# Fitting a minibinder to the CUB domain of blastula protease 10

How can a helical binder grip a surface made mostly of loops? This site, on the CUB domain of blastula protease 10 from the sea urchin Paracentrotus lividus, mixes hydrophobic side chains with charges and exposed backbone. A partner must cover the oily parts while replacing the hydrogen bonds that buried polar groups would otherwise make with water.

Target sequence: CGGSFGGTQGRVATPNYPNNYDNDLECVYVIEVEIGRRVELDFIDFVLEDETNCRWDSLSINLGDGIKIDMKMCGREYPAASLVSIGNNMELTLISDRSVTDRGFMADYRAI

Starting binder, 70 residues: QFRFTSADEQFLRSLVELAADEEYSAEEIEAVLDAQIAFLERARRSRDPEIRELADRFYALLEEARRRAQ

Computed backbone of the complex, before any changes:
């Protein structure tokens, strides 16, 4: 699951979306665009197992370029604003635990 | 106009935490500002005073980091 994504635009989603993602996942999505441009990510849908500190299921987003700004998300709320990478890459990490899943997420990205 | 969700607020808080972390240089915090400029400017103009306060705090912390670099 996960993978490498490039080009000027694309779509990333949890495995099986819109059906439930599997248990015990660690999916890493590496988005890389042309040097000199940034990745702009916009969520379309997001539903992960909800927990106060996202200890069970989570999506972590790293804005890249060695600067540790990440966002750890679960539940049903996602940013209405675009997320923009520092450099030309962005990394998403999906973790699911041994039980309870939901339909996951779908997001569009583009080079800006 | 633009409405901040709780996830947007969480992201804004993480930006503030980064700017407050003295391990990051002014240049690194400026790179974050450059990437997130549209978001941060919208936050500064938000009708929600808590959102405005967080955005203003990011800019204040960046200015403090600039002063330390001198």
């Amino acid at each position: 699951c996960g993978g490498s994504f490039g080009g000027t635009q694309g779509r990333v989603a949890t495995p099986n979306y819109p059906n439930n993602y599997d248990n015990d996942l660690e999916c890493v999505y590496v988005i890389e665009v042309e040097i000199g441009r940034r990745v702009e990510l916009d969520f379309i849908d997001f539903v992960l197992e909800d927990e106060t500190n996202c200890r069970w299921d989570s999506l972590s987003i790293n804005l890249g370029d060695g600067i540790k700004i990440d966002m750890k998300m679960c539940g049903r709320e996602y940013p209405a604003a675009s997320l923009v990478s520092i450099g030309n890459n962005m990394e998403l990490t999906l973790i699911s635990d041994r039980s309870v899943t939901d339909r996951g997420f779908m997001a569009d990205y583009r080079a800006i | 106009q633009f409405r901040f969700t709780s996830a947007d607020e969480q992201f804004l808080r993480s930006l503030v935490e980064l700017a407050a972390d003295e391990e990051y240089s002014a240049e690194e915090i400026e790179a974050v500002l450059d990437a997130q400029i549209a978001f941060l400017e919208r936050a500064r103009r938000s009708r929600d005073p808590e959102i405005r306060e967080l955005a203003d705090r990011f800019y204040a912390l960046l200015e403090e980091a600039r002063r330390r670099a001198q």

Every structure and binding outcome here comes from computation, and none from experiment.

At the start, binder F11 in helix 1 sits among target L63, I69, M71 and L83. Binder L18, Y24, V32 and A35 spread over target I67, I69 and I86, while binder T5, D8, Q10, Y24 and Q36 hydrogen-bond to the target's backbone. Each step makes substitutions in the working design, the best binder so far, and is compared with it.

## Step 1

What follows from A7->L + Y24->R, in helix 1 and the loop between the helices?

Prediction: The variant is expected to be a weaker binder and is set aside. L7 keeps alanine's contacts with target Y78 and P79 and adds M73 and E77. R24, however, gives up tyrosine's packing against target I67 and its hydrogen bond to the K68 backbone. Binder T5, S6 and Q10 also lose hydrogen bonds, so the losses may outweigh the extra packing.

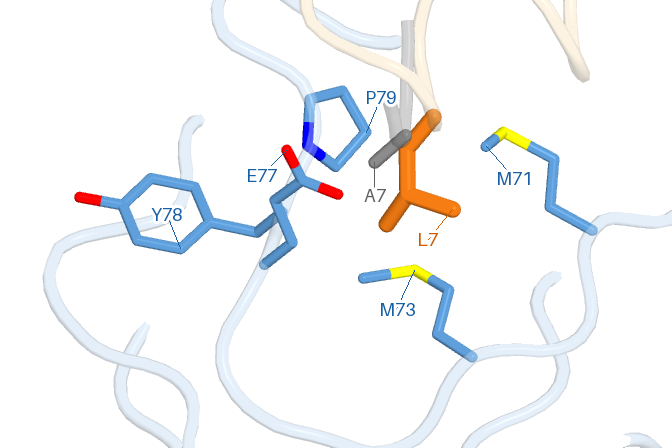
A7->L near target M73, E77, Y78 and P79, with the old side chain gray, the new one orange and target residues blue. These views use one predicted model apiece and draw its polar contacts as dashes; the discussion ignores those that don't recur across predictions.

## Step 2

How does F11->L + Q36->T, one substitution in each helix, fare?

Prediction: The pair is predicted to be severely damaging and is dropped. No reliable complex emerges. Leucine may underfill the space F11 occupies among target L63, I69, M71 and L83, and threonine may be too short for glutamine's hydrogen bond to the target V84 backbone. Either could be responsible.

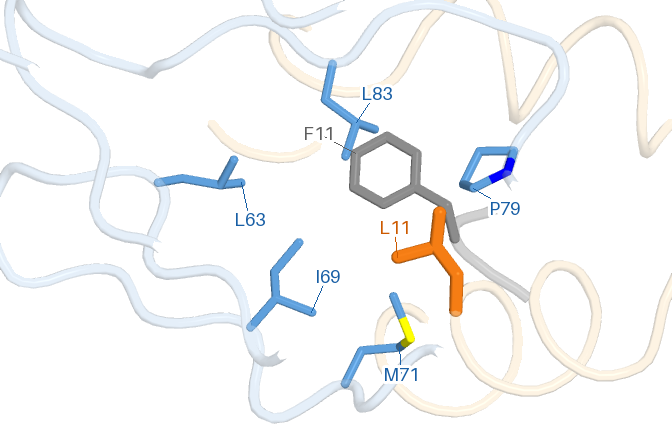
F11->L among target L63, I69, M71, P79 and L83.

## Step 3

What does T5->F do in the loop before helix 1?

Prediction: A weaker binder is expected, so T5 stays. Threonine hydrogen-bonds to the backbone of target Y78, whereas phenylalanine has no hydroxyl and only grazes E77. Binder S6 also loses its bonds to target E77, and binder D8 its packing against target A80, suggesting that T5 helps position its neighbours.

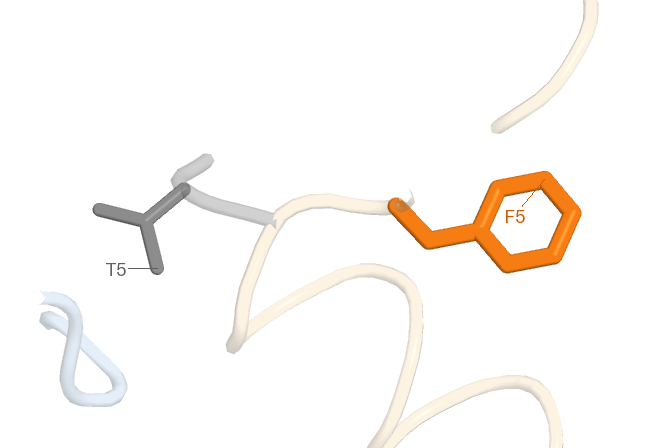
T5->F, with the old binder laid onto the new pose and no target residue near enough to draw.

## Step 4

What happens with Y24->D + A35->I, in the connecting loop and helix 2?

Prediction: This is expected to be a much weaker binder, and it is discarded. It cannot be placed on the target with confidence. Aspartate lacks the ring that Y24 lays against target I67, and isoleucine may be too bulky where A35 meets target I86, but both explanations are inferences.

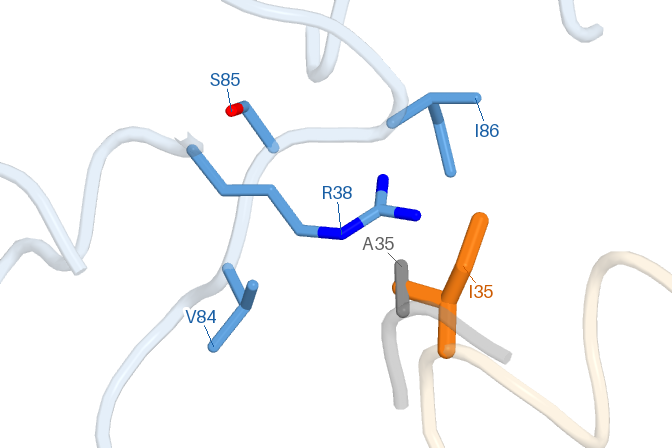
A35->I beside target R38, V84, S85 and I86.

## Step 5

What is the effect of a new tyrosine in each helix, L18->Y + F39->Y?

Prediction: The pair is predicted to be tolerated without gain, leaving the working design unchanged. Y18 adds target I67 to leucine's contact with I69, and Y39 rests on target A81 as phenylalanine does. Meanwhile binder Y24 loses its hold on target I67 and K68, and binder V32 leaves I67. Gains and losses may cancel.

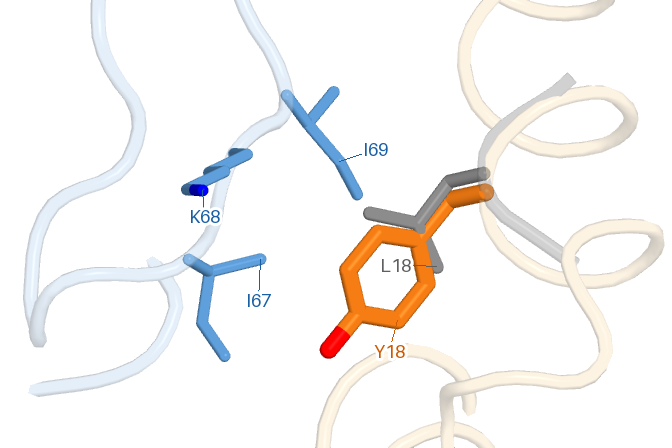
L18->Y next to target I67, K68 and I69.

## Step 6

How does the design respond to D8->H, early in helix 1?

Prediction: This substitution is predicted to be highly damaging, and D8 remains. Aspartate lies against target P79 and A80 and hydrogen-bonds to the backbone of A80 and A81. With histidine, no dependable binding mode appears. A compact carboxylate probably suits this loop's backbone NH groups in a way the larger ring cannot.

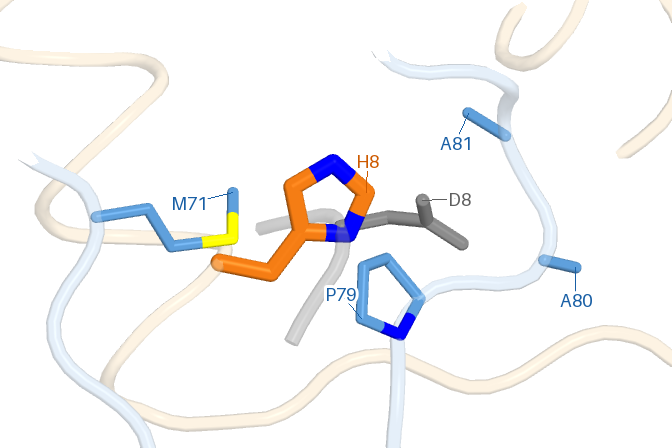
D8->H near target M71, P79, A80 and A81.

## Step 7

What comes of a flexible side chain in the opening loop, T5->M?

Prediction: The result is expected to be a far weaker binder and is not kept. Methionine makes no lasting contact in place of the bond to target Y78. Binder S6 loses its bonds to target E77 and binder D8 its packing against target P79, although binder Q36 gains packing against target V84. As in step 3, the missing hydroxyl is a likely cause.

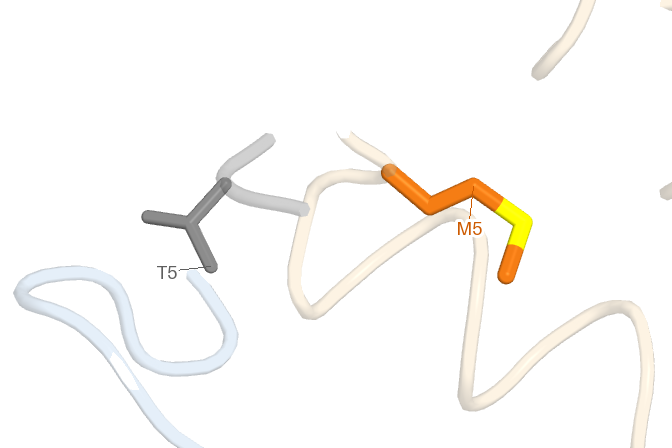
T5->M, with the old binder overlaid on the new pose and no target residue within drawing distance.

## Step 8

What does A31->R do in helix 2?

Prediction: It is predicted to be advantageous, and R31 enters the working design. Alanine hardly reaches target I86, while the long, positive arginine forms a salt bridge with target D65. Engaging this part of the target appears to outweigh the loss of a backbone hydrogen bond from binder S6 to target E77.

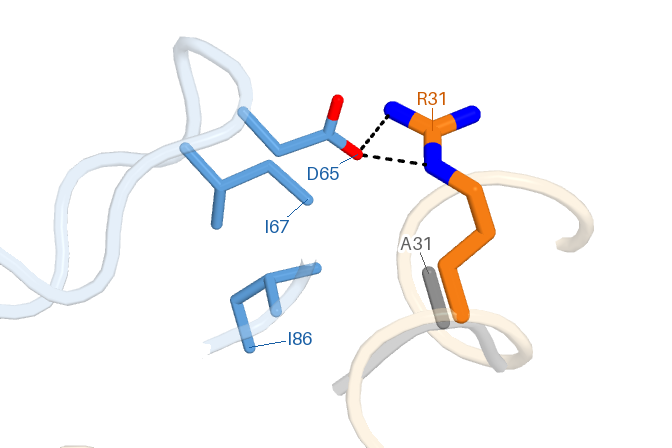
A31->R with target D65, I67 and I86.

## Step 9

How does R31->W, at the same position, compare?

Prediction: Tryptophan is predicted to be tolerated but no better, so R31 stays. The salt bridge to target D65 gives way to packing against I67. This position lies where charged and hydrophobic surfaces meet, and a large side chain can apparently use either.

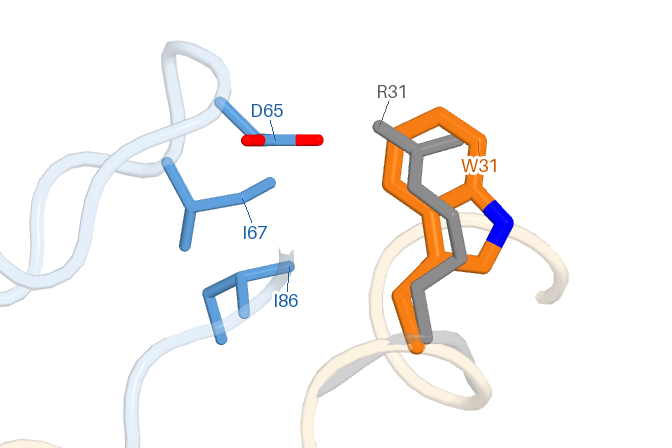
R31->W with target D65, I67 and I86.

## Step 10

What results from L18->V + A38->T, in helices 1 and 2?

Prediction: A stronger binder is expected, and both substitutions are carried forward. V18 touches target I67 and I69, just as leucine does by this stage. Binder position 38 has no persistent contact before or after, and binder V32 loses its packing against target I86. The contacts do not explain the gain.

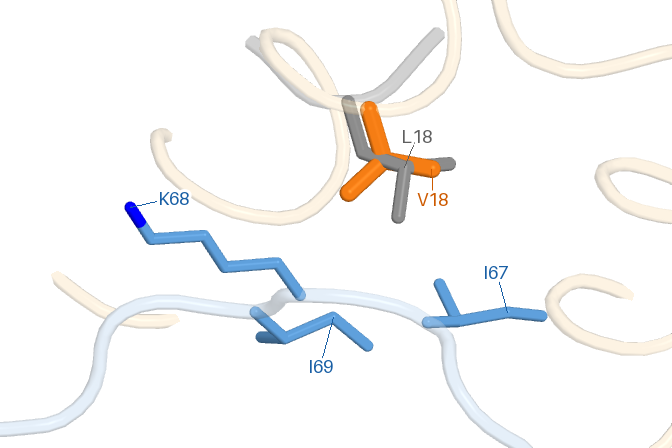
L18->V beside target I67, K68 and I69.

## Step 11

How does D8->M + A35->F, adding hydrophobic bulk to both helices, turn out?

Prediction: The combination is predicted to be severely damaging and is rejected. It yields no trustworthy bound structure. Methionine cannot reproduce aspartate's bonds to the backbone of target A80 and A81, and phenylalanine may crowd target R38 and I86, where A35 now rests. Their separate effects are unknown.

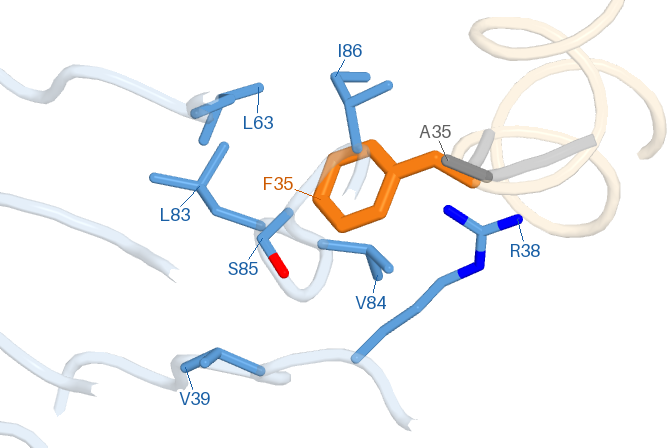
A35->F laid onto the earlier design's pose, near target R38, L83, V84, S85 and I86.

## Step 12

What happens when two loop positions change, T5->I + Y24->R?

Prediction: The variant is expected to be a much weaker binder, so the working design stands. Isoleucine is branched like threonine but lacks its hydroxyl, and the bond to target Y78 disappears. R24 still lies against target I67 but loses the K68 backbone bond. Binder D8 also loses its bond to target A81. Added packing by binder V32 and A35 seems unable to compensate.

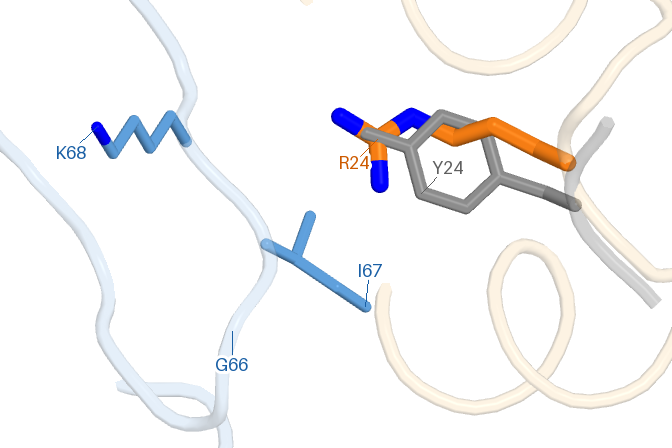
Y24->R alongside target G66, I67 and K68.

## Step 13

What is the effect of D8->W in helix 1?

Prediction: Tryptophan is predicted to be very damaging and is not adopted. It touches target P79, A81 and L83 but makes none of aspartate's backbone hydrogen bonds. Binder F2, T5 and A7 also lose contacts with the same target loop. Together with steps 6 and 11, this suggests that bulk cannot replace the polar fit of D8.

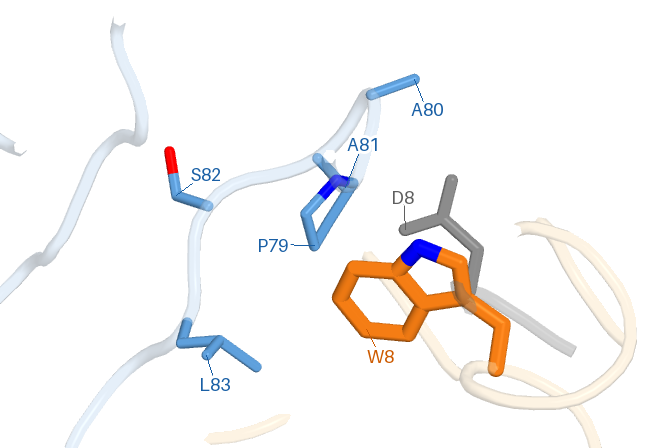
D8->W against target P79, A80, A81, S82 and L83.

## Step 14

What follows from Q10->N + V32->L, shortening a side chain in helix 1 and lengthening one in helix 2?

Prediction: Binding is expected to stay about the same, and neither substitution is kept. N10 loses glutamine's bond to the target K72 backbone. L32 meets target I69 and I86 instead of I67, while binder L15 loses contact with target I69. These shifts may offset each other, or each may matter little.

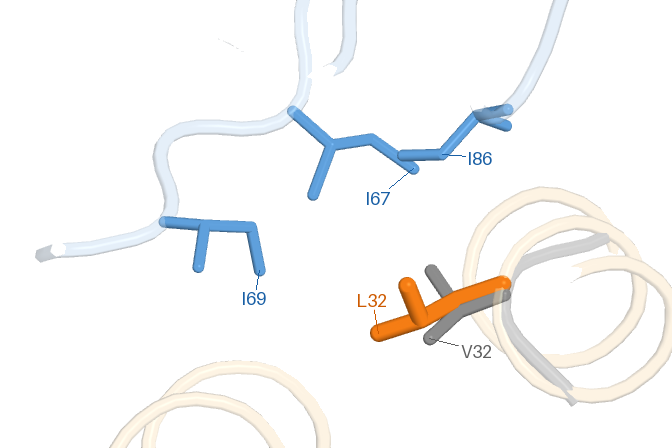
V32->L among target I67, I69 and I86.

## Step 15

How does F11->Y + S14->H, both in helix 1, fare?

Prediction: The pair is predicted to be damaging and is left behind. Y11 keeps target L63, M71 and L83 but loses I69. H14 retains serine's bond to the target D70 backbone and adds packing against M71, and binder V32 regains target I86. Placing a hydroxyl in a hydrophobic cluster is a plausible cost, though histidine may share the blame.

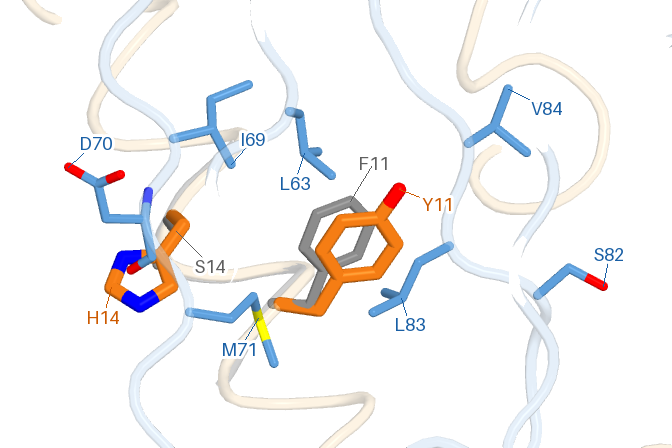
F11->Y + S14->H near target L63, I69, D70, M71 and L83.

## Step 16

What does S6->A + E28->D do near the start of each helix?

Prediction: These substitutions are predicted to be tolerated, with no gain to carry forward. Before and after, binder position 6 only brushes target E77, and position 28 only brushes target I67. Binder Q10 picks up a contact with target M71. The small effect fits two positions at the edge of the interface.

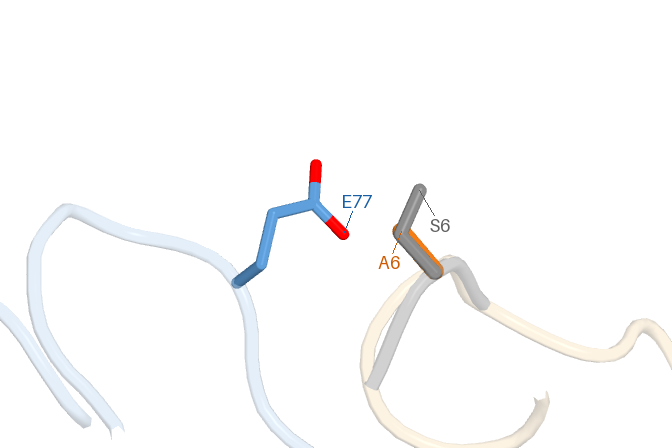
S6->A beside target E77.

## Step 17

What comes of D34->P + Q36->R, within helix 2?

Prediction: A far weaker binder is expected, and the pair is discarded. No convincing complex is found. D34 scarcely meets target R38, but proline lacks a backbone NH and may distort the helix. Arginine may also be unable to reproduce the bond from Q36 to the target V84 backbone. This step cannot separate the two.

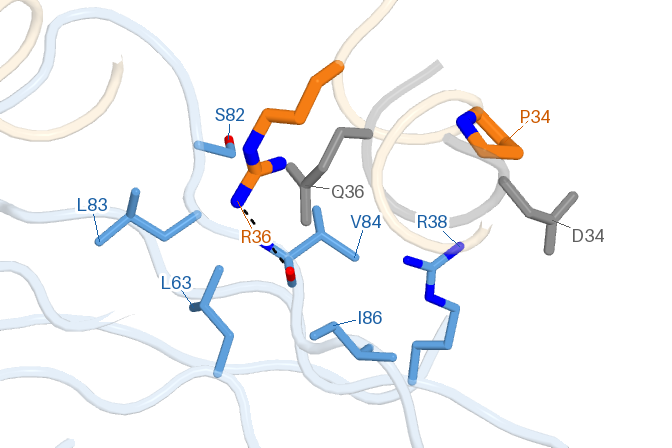
D34->P + Q36->R near target R38, L83, V84 and I86.

## Step 18

How does the design respond to A7->R + F39->L, in helices 1 and 2?

Prediction: The pair is predicted to be advantageous and joins the working design. R7 keeps alanine's contacts with target Y78 and P79, adds M73 and E77, and hydrogen-bonds to the C74 backbone. L39 has less contact with target A81 than phenylalanine, while binder Q10 gains target M71. Arginine offers a polar tip that leucine lacks in step 1, which may help, but neither substitution is tested alone.

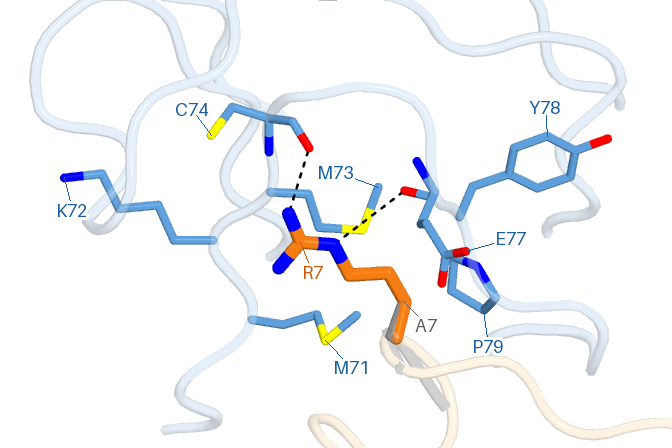
A7->R with target M73, C74, E77, Y78 and P79.

## Step 19

What results from V32->R + D34->N, both in helix 2?

Prediction: This is expected to be a much weaker binder and is not retained. R32 exchanges valine's contact with target I67 for salt bridges to D65 and D70 and packing against I86. N34, like aspartate, only skims target R38. Elsewhere, binder F11 loses target I69, binder V18 loses target I67, and binder Y24 loses its bond to target K68. The new charge pairs may come at the cost of the surrounding fit.

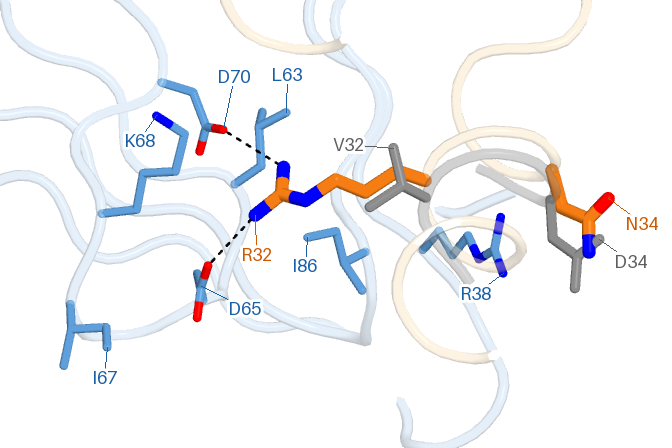
V32->R + D34->N near target R38, D65, I67, D70 and I86.

## The final design

The best design is the one from step 18, carrying A7->R + L18->V + A31->R + A38->T + F39->L. It is expected to be a much stronger binder than the start, and its interface is predicted with confidence.

Final sequence: QFRFTSRDEQFLRSLVEVAADEEYSAEEIERVLDAQITLLERARRSRDPEIRELADRFYALLEEARRRAQ

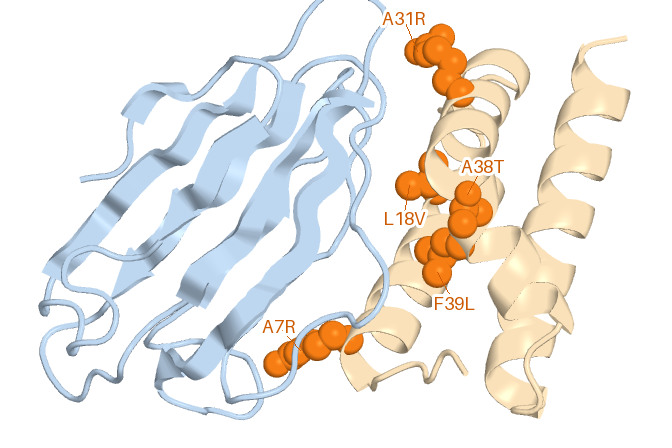
The whole final complex, with the target pale blue, the binder pale orange and side chains that differ from the start as orange spheres.

## What this target wants from a binder

The predictions favor a hydrophobic centre ringed by hydrogen bonds to the target's backbone. In the centre, binder F11 sits among target L63, I69, M71 and L83, binder V18, Y24 and V32 cover target I67, and the small binder A35 rests against target R38 and I86.

The clearest preferences are for two short polar binder residues: T5, bonding to the backbone of target Y78, and D8, bonding to that of target A80 and A81. Every replacement tried at either position is predicted to be damaging, including those made alone. Binder Y24 and Q36 add backbone bonds to target K68 and V84, although the case for keeping them, as for F11 and A35, rests on paired substitutions.

At the rim, the predictions favor reach. Binder position 31 can use arginine against target D65 or tryptophan against target I67, and binder R7, adopted together with L39, combines packing with a bond to target C74. Binder positions 6 and 28 appear to accept smaller residues.

The predictions argue against large or hydrophobic replacements for T5 and D8. Less directly, they also argue against bulk at binder position 35, proline within helix 2, and charge at position 32, even when that charge forms salt bridges.